Student: How can a binder hold a site that mixes aromatic rings with charged side chains? It needs close packing, yet any charge it buries needs a partner. That is the problem posed by the bacterial peptide methionine sulfoxide reductase MsrA and our 80-residue minibinder.

Target: MCASSSSNTGIKKAGSASSAQHNSTSKKVGKAPKKQLAKTPSSIPDDATLKAKGLKRATFAAGCFWCIQPPFDKLPGVVYTFVGYAGGKKKNPTYREVAYGKTTHLESIHVIYDPKKVSYKRILEVFWTNIDPTDPKGQFVDKGPHYRSAIFYYGQQQRQLAEASKKQIASSKRFSRPIVTMIRKAGPFYMDKTYHQKYYISHPYRYKRYRRGSGRDAFIQRHWVSPVFRIK

Starting binder: MYELNEQNKKMFEKFYKYAKKLAKKYGFSEKIAYLAALHAALAISGIHPPEGIEEATEEEEKEIDKLFEELINYYQKNYV

Co-folded model of the target and the binder:
């Protein structure tokens, strides 16, 4: 079970608020707030659309993109998420091209968030606390350059926060090995086909098996929760 | 299966042999043993289950999970 998906709220009950889903009236009195999952529309909004709505982007590579979508989907203030590919030069790479090392892309997540509701610093915390930042060859059982971890920054503020957070982790006593997560200027992000989006919802049994076998949850428990990591 | 290297194919065969014994013990079909072994091998290999893997009913998924957990525990005890 994914640690983020095993939170104290039952996934079964998320649908009980469906009658108010587009109204957002679920903010009223009643049962404890139900988690609102970020959406994955069929295409990624362009910069003009995001600017008009006051929304911002963040992009990360965190190993298997099936495993990183749930914690961002569940983070209040995240509006949309997309899984796909970033960091390579070839346009429109396919899953097979990336998996077989035919491109330099990394499996990645693209996050659209409302900066009035969640800070980039908080988004960075979710990223860091879901990866092994010391693995130069992949993430957990997922080995290969396309599974390496990376932060793809949009602009100087994101770069500065990413670099500061990496330095904070490196100077802590959490890890005995170097912090090797890459920090790169963001380029194009290529959304993958529908089969890969929200896999934890559409294929919950297969997702849970993959997550369980990967070792990600055990790593998070060992290194990020005792004590809980916070960016200063 | 095409994506598994030789070491992971050997691990799949060990999983399948063990999964067949477990399936016989629990009264599950050989299909369940095969799917459990396949998913275990993919998981430890870091290979996403491809879109074309045979679909399973909800009841079959629960049977697969029972075997899968024993296969992962076996793997972790003996190879990790």
């Amino acid at each position: 079970m994914c640690a983020s998906s095993s939170s104290n709220t039952g996934i079964k009950k998320a649908g009980s608020a469906s009658s108010a889903q587009h109204n957002s009236t679920s903010k009223k009195v009643g049962k404890a707030p139900k988690k609102q999952l970020a959406k994955t529309p069929s295409s990624i909004p362009d910069d003009a659309t995001l600017k008009a709505k006051g929304l911002k982007r963040a992009t990360f590579a965190a190993g298997c993109f099936w495993c990183i979508q749930p914690p961002f989907d569940k983070l209040p203030g995240v509006v949309y998420t997309f899984v796909g590919y970033a960091g390579g030069k070839k346009k429109n790479p396919t899953y097979r091209e990336v998996a077989y090392g035919k491109t330099t892309h990394l499996e990645s997540i693209h996050v659209i968030y409302d900066p009035k509701k969640v800070s980039y610093k908080r988004i960075l915390e979710v990223f860091w606390t879901n990866i092994d930042p010391t693995d130069p060859k992949g993430q957990f059982v997922d080995k290969g350059p396309h599974y390496r971890s990376a932060i793809f920054y949009y602009g100087q503020q994101q770069r500065q926060l990413a670099e500061a957070s990496k330095k904070q982790i490196a100077s802590s006593k959490r890890f005995s090995r170097p912090i090797v997560t890459m920090i790169r200027k963001a380029g194009p992000f290529y959304m993958d086909k529908t089969y890969h989006q929200k896999y934890y919802i559409s294929h919950p049994y297969r997702y849970k098996r993959y997550r369980r076998g990967s070792g990600r949850d055990a790593f998070i428990q060992r290194h990020w929760v005792s004590p809980v990591f916070r960016i200063k | 299966m095409y994506e598994l290297n030789e070491q992971n194919k050997k691990m799949f065969e060990k999983f399948y042999k063990y999964a067949k014994k477990l399936a016989k013990k629990y009264g599950f079909s050989e299909k369940i043993a095969y799917l459990a072994a396949l998913h275990a091998a993919l998981a430890i290999s870091g290979i996403h289950p491809p879109e074309g893997i045979e679909e399973a009913t909800e009841e079959e998924e629960k049977e697969i999970d029972k075997l899968f957990e024993e296969l992962i525990n076996y793997y972790q005890k003996n190879y990790v």

Tutor: Every structure and outcome here is predicted, and no binding has been measured. Initially, a binder loop places H48 among target C64, W66, Y95 and Y210, while the binder's second and third helices face target Y205, R206, R209 and R212. Each step mutates the template, our best binder so far.

Student: What does D65S do, in the third helix?

Tutor: Predicted binding is about the same. A salt bridge to target R209 gives way to a hydrogen bond and packing, and the pose shifts, bringing binder K62 against target Y205. These gains may offset the lost charge pair. The template stays.

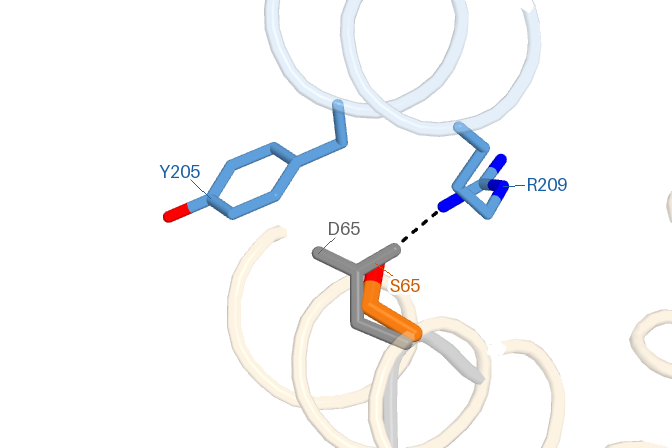
D65S near target Y205 and R209, with the old side chain gray, the new one orange and target residues blue. In every panel, a dashed line is a polar contact in that particular model; the text goes by what most predictions agree on, which may be fewer bonds.

Student: And H48K, in the loop?

Tutor: The modelled interface improves. Lysine gives up histidine's packing on target C64 and Y210 but keeps W66 and Y95, adds F65, forms a salt bridge with E107 and hydrogen-bonds to Y147. Its long chain seems suited to passing the rings and delivering a positive charge to polar partners. Binder G46 also gains a backbone hydrogen bond to target Y210. This becomes the template.

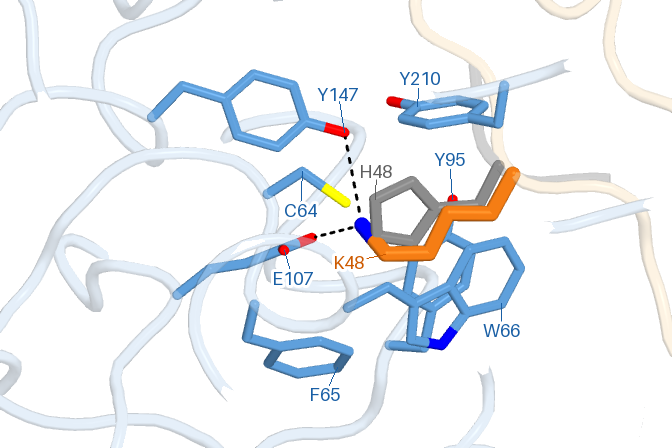
H48K among target C64, F65, W66, Y95, E107, Y147 and Y210.

Student: What about E69V, in the third helix?

Tutor: It ranks about level, so we leave it out. Glutamate packs and pairs with target R212, which valine hardly reaches. In the shifted pose, binder E61 gains a salt bridge to target R206, possibly compensating.

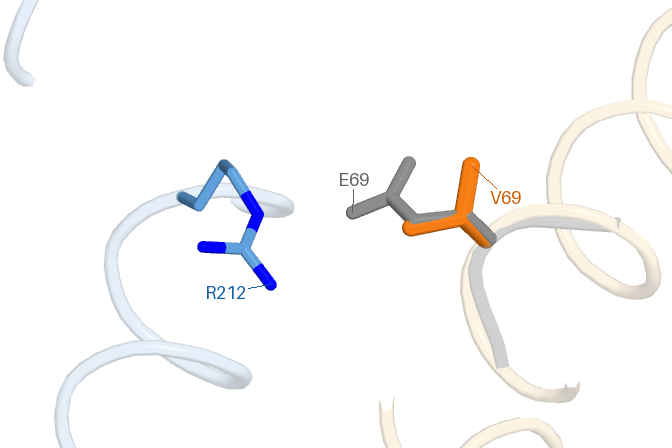
E69V beside target R212.

Student: Suppose we combine the loop mutations E3Q/G46L/I53L?

Tutor: Predicted binding is weaker, and the template stands. Binder residue 3 loses target Y100. Residue 46 trades backbone hydrogen bonds to target Y147 and Y210 for packing on V141, while residue 53 keeps its hold on R206. The lost bonds are plausible causes, but no single mutation can be blamed.

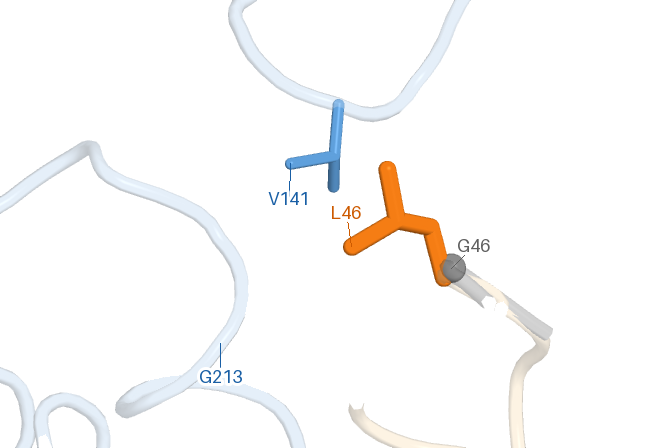
G46L near target V141 and G213.

Student: How does K48L fare?

Tutor: It ranks worse and is dropped. Leucine packs on target C64, W66 and Y210, but cannot bond to E107 or Y147. Hydrophobic packing alone appears insufficient in this pocket.

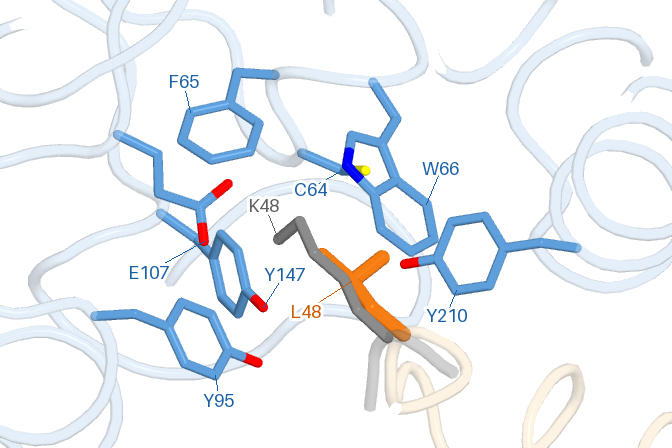
K48L among target C64, F65, W66, Y95, E107, Y147 and Y210.

Student: What happens with H39E, in the second helix?

Tutor: Predicted binding is stronger. Histidine merely rests against target R206 and R209, whereas glutamate forms salt bridges with both. That charge match probably outweighs the loss of binder I53's backbone bond to R206. E39 joins K48 in the template.

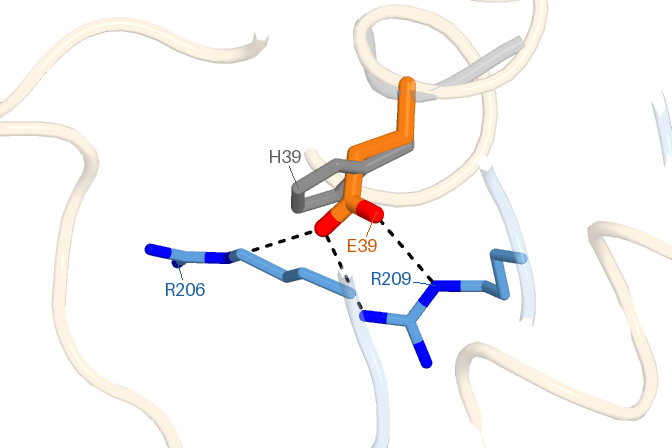
H39E facing target R206 and R209.

Student: And L42I/A43W/I53W, spanning that helix and the loop?

Tutor: The modelled interface deteriorates sharply. Binder residue 42 loses its marginal touch on target Y210, W43 packs on V141 and Y210 where alanine only grazed them, and W53 still lies against R206. The pose moves, breaking binder G46's bond to Y210 and E3's contact with target Y100. Added bulk may be responsible, though the mutations are not separated. None is kept.

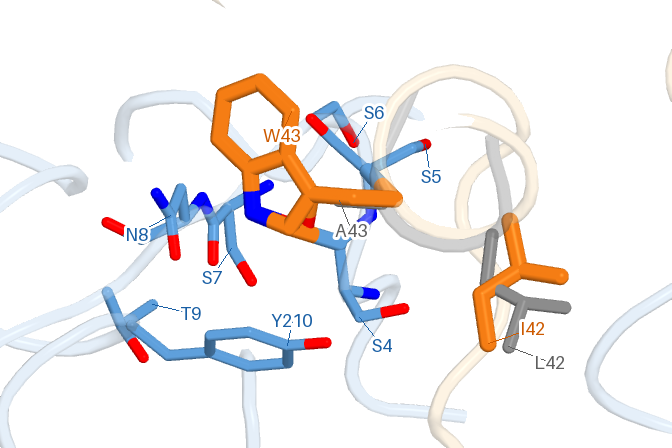
A43W and L42I near target Y210 and the stretch from S4 to T9.

Student: What does I47Y do in the loop?

Tutor: The predicted effect is negative, so isoleucine stays. It only brushes target Y210, and tyrosine adds just glancing contacts with M1, C2 and D142. The pose shifts and binder E3 leaves target Y100. The ring apparently finds nothing firm to sit against.

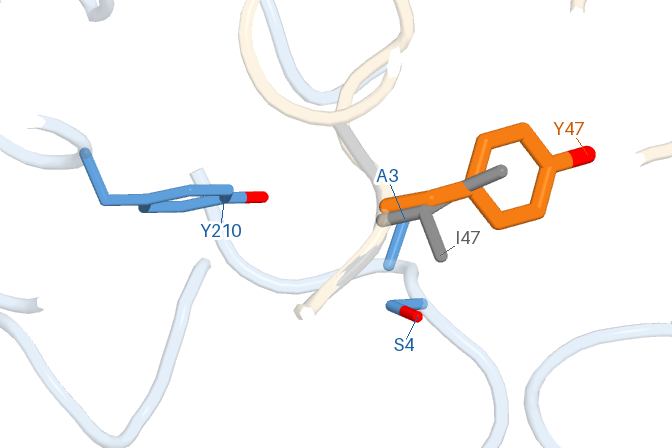
I47Y near target A3, S4 and Y210.

Student: How about K48G?

Tutor: Predicted binding is much weaker. Removing the side chain forfeits packing on target F65 and W66 and the bonds to E107 and Y147, and the binder shifts. Leucine at least retains packing, which may explain its smaller penalty. We keep lysine.

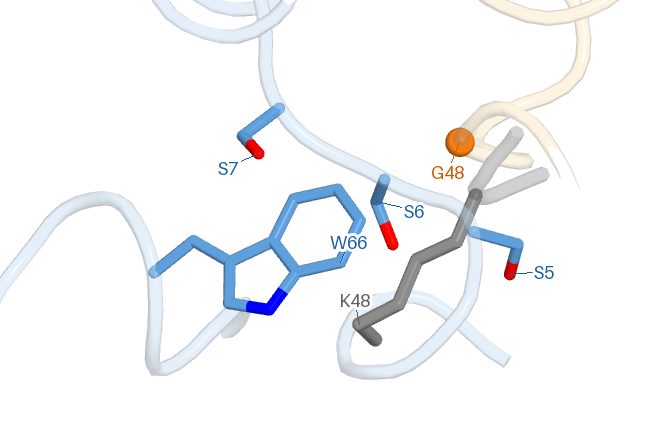
K48G near target S5, S6, S7 and W66.

Student: What comes of D65E?

Tutor: It ranks worse and is set aside. Glutamate keeps the salt bridge to target R209 and adds one to R212, but the pose shifts, costing the backbone bonds from binder G46 to target Y210 and binder E61 to R209. The longer side chain may gain its new partner at its neighbours' expense.

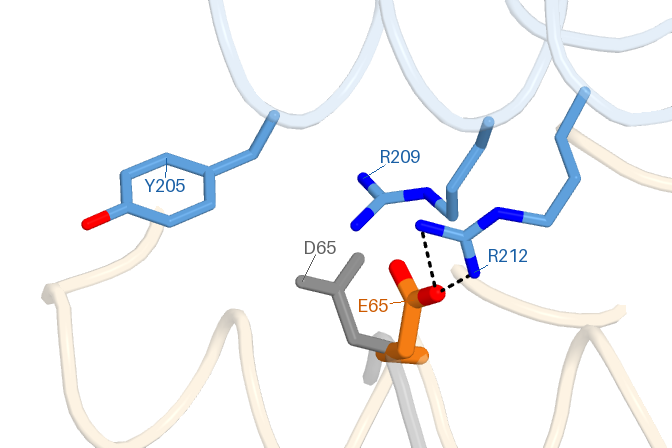
D65E near target Y205, R209 and R212.

Student: And G46T, in the loop?

Tutor: The predicted effect is strongly negative. Glycine's backbone bond to target Y210 disappears, and threonine only skims V141 and K143. As the binder shifts, its E54 and E58 lose hydrogen bonds to target R206 and Y205. The template is unchanged.

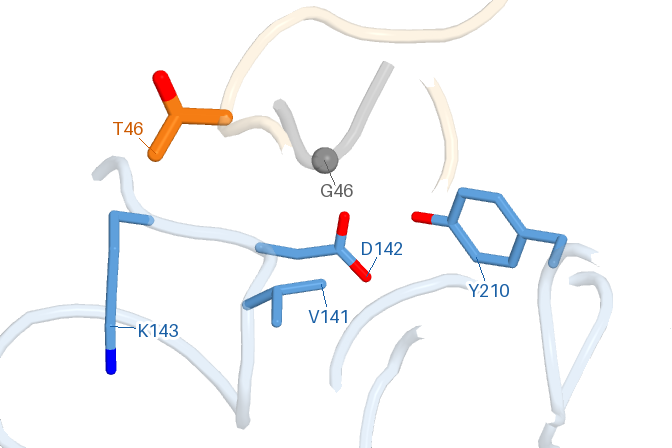
G46T near target V141, D142, K143 and Y210.

Student: What about G46F?

Tutor: That ranks far worse too and is discarded. Phenylalanine packs on target V141 and D142, but the Y210 bond is lost and the pose moves. Leucine, threonine and phenylalanine all lose that bond, suggesting the loop needs glycine's small size or backbone freedom.

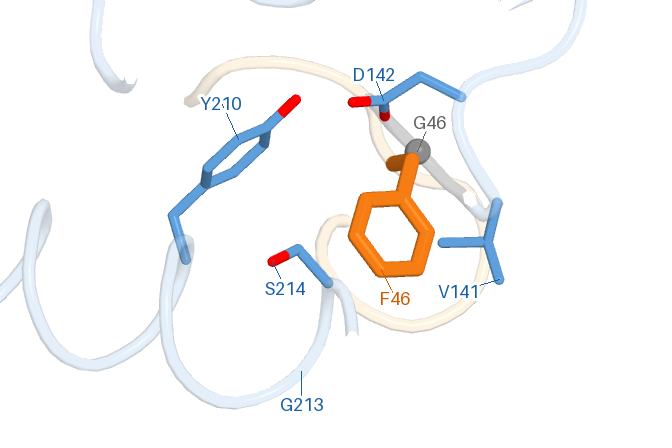
G46F near target V141, D142, Y210, G213 and S214.

Student: What follows from E61V, in the third helix?

Tutor: The modelled interface deteriorates greatly, so glutamate remains. Valine still packs on target Y205 but loses both the salt bridge and the backbone hydrogen bond to R209. Compared with position 69, this acid seems much harder to spare.

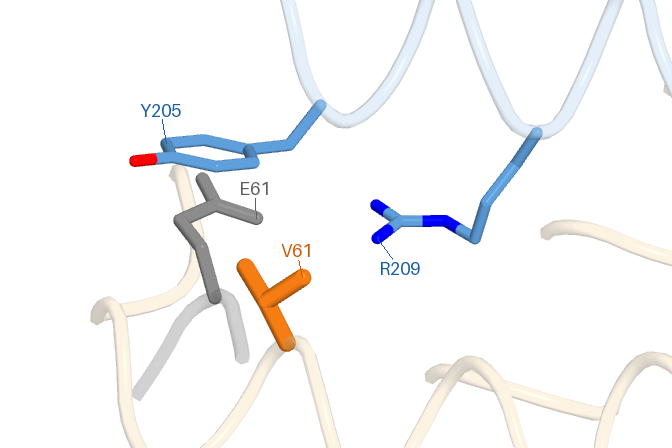
E61V beside target Y205 and R209.

Student: And E58K, nearby?

Tutor: The predicted effect is roughly neutral. Glutamate hydrogen-bonds to and packs on target Y205, while lysine scarcely touches it and the pose shifts. The contacts do not explain why this costs so little. The template stays.

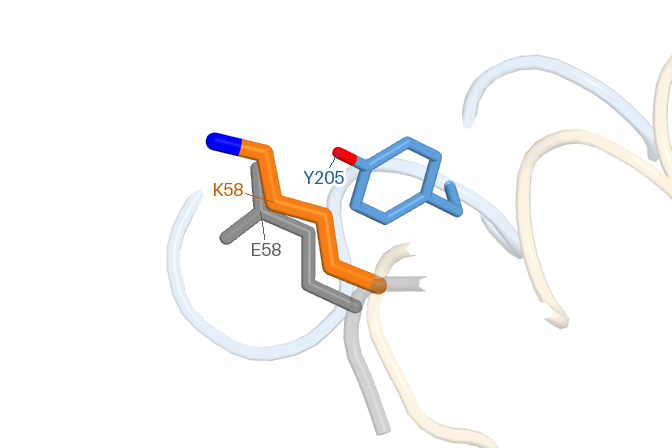
E58K beside target Y205.

Student: What does I53L/D65S/Q76E give?

Tutor: Predicted binding is stronger, making this the new template. In the loop, L53 packs on target R206 and restores the backbone bond to it. In the third helix, S65 swaps its salt bridge to R209 for a hydrogen bond and packing, and E76 pairs with R212, where glutamine had no lasting contact. Binder I72 also packs on R212, while E3 leaves target Y100. The new salt bridge may help, and D65S alone was neutral earlier, but this step cannot apportion credit.

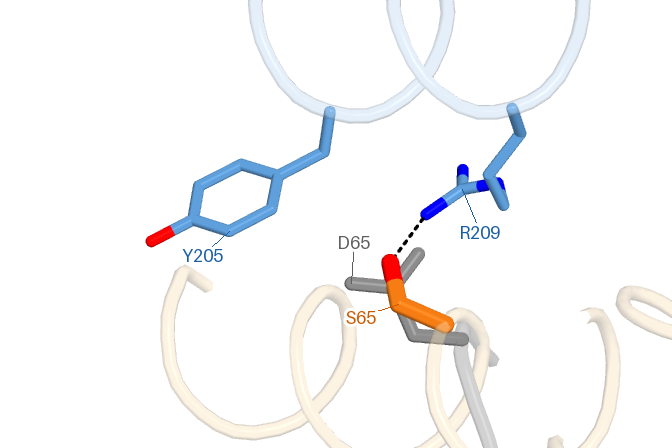
D65S, one of the combined mutations, near target Y205 and R209.

Student: Which design ranks best overall?

Tutor: The one carrying H39E/H48K/I53L/D65S/Q76E. It ranks far better than the start, with a confidently predicted interface.

Final binder: MYELNEQNKKMFEKFYKYAKKLAKKYGFSEKIAYLAALEAALAISGIKPPEGLEEATEEEEKEISKLFEELINYYEKNYV

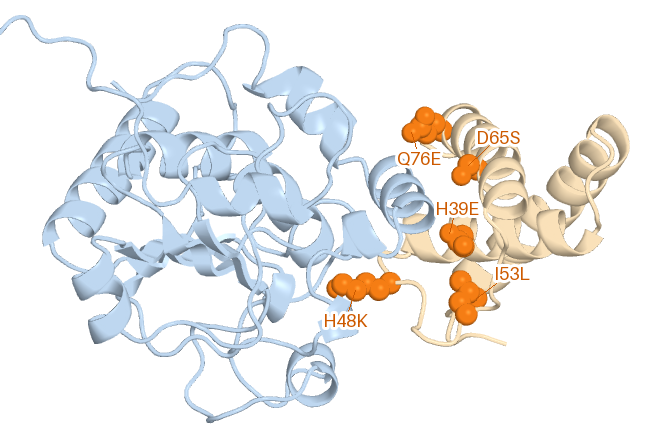
The final complex, with the target pale blue, the binder pale orange and side chains that differ from the start as orange spheres.

Student: So what does this target want from a binder?

Tutor: The predictions favor lysine at binder position 48, packing on target F65 and W66 while reaching E107 and Y147, and glycine at 46, whose backbone bonds to target Y210. They favor glutamates at 39 and 61, facing target R206 and R209. The best design also offers E76 to target R212 and L53 to R206, though their separate worth is unknown. Position 65 accepts aspartate or serine, and 58 and 69 tolerate the substitutions tried.

They argue against removing the charge at 48 or 61, adding a side chain at 46, tyrosine at 47, glutamate at 65 and, less certainly, tryptophans at 43 and 53. An extra contact seems to help only when it leaves the main anchors in place.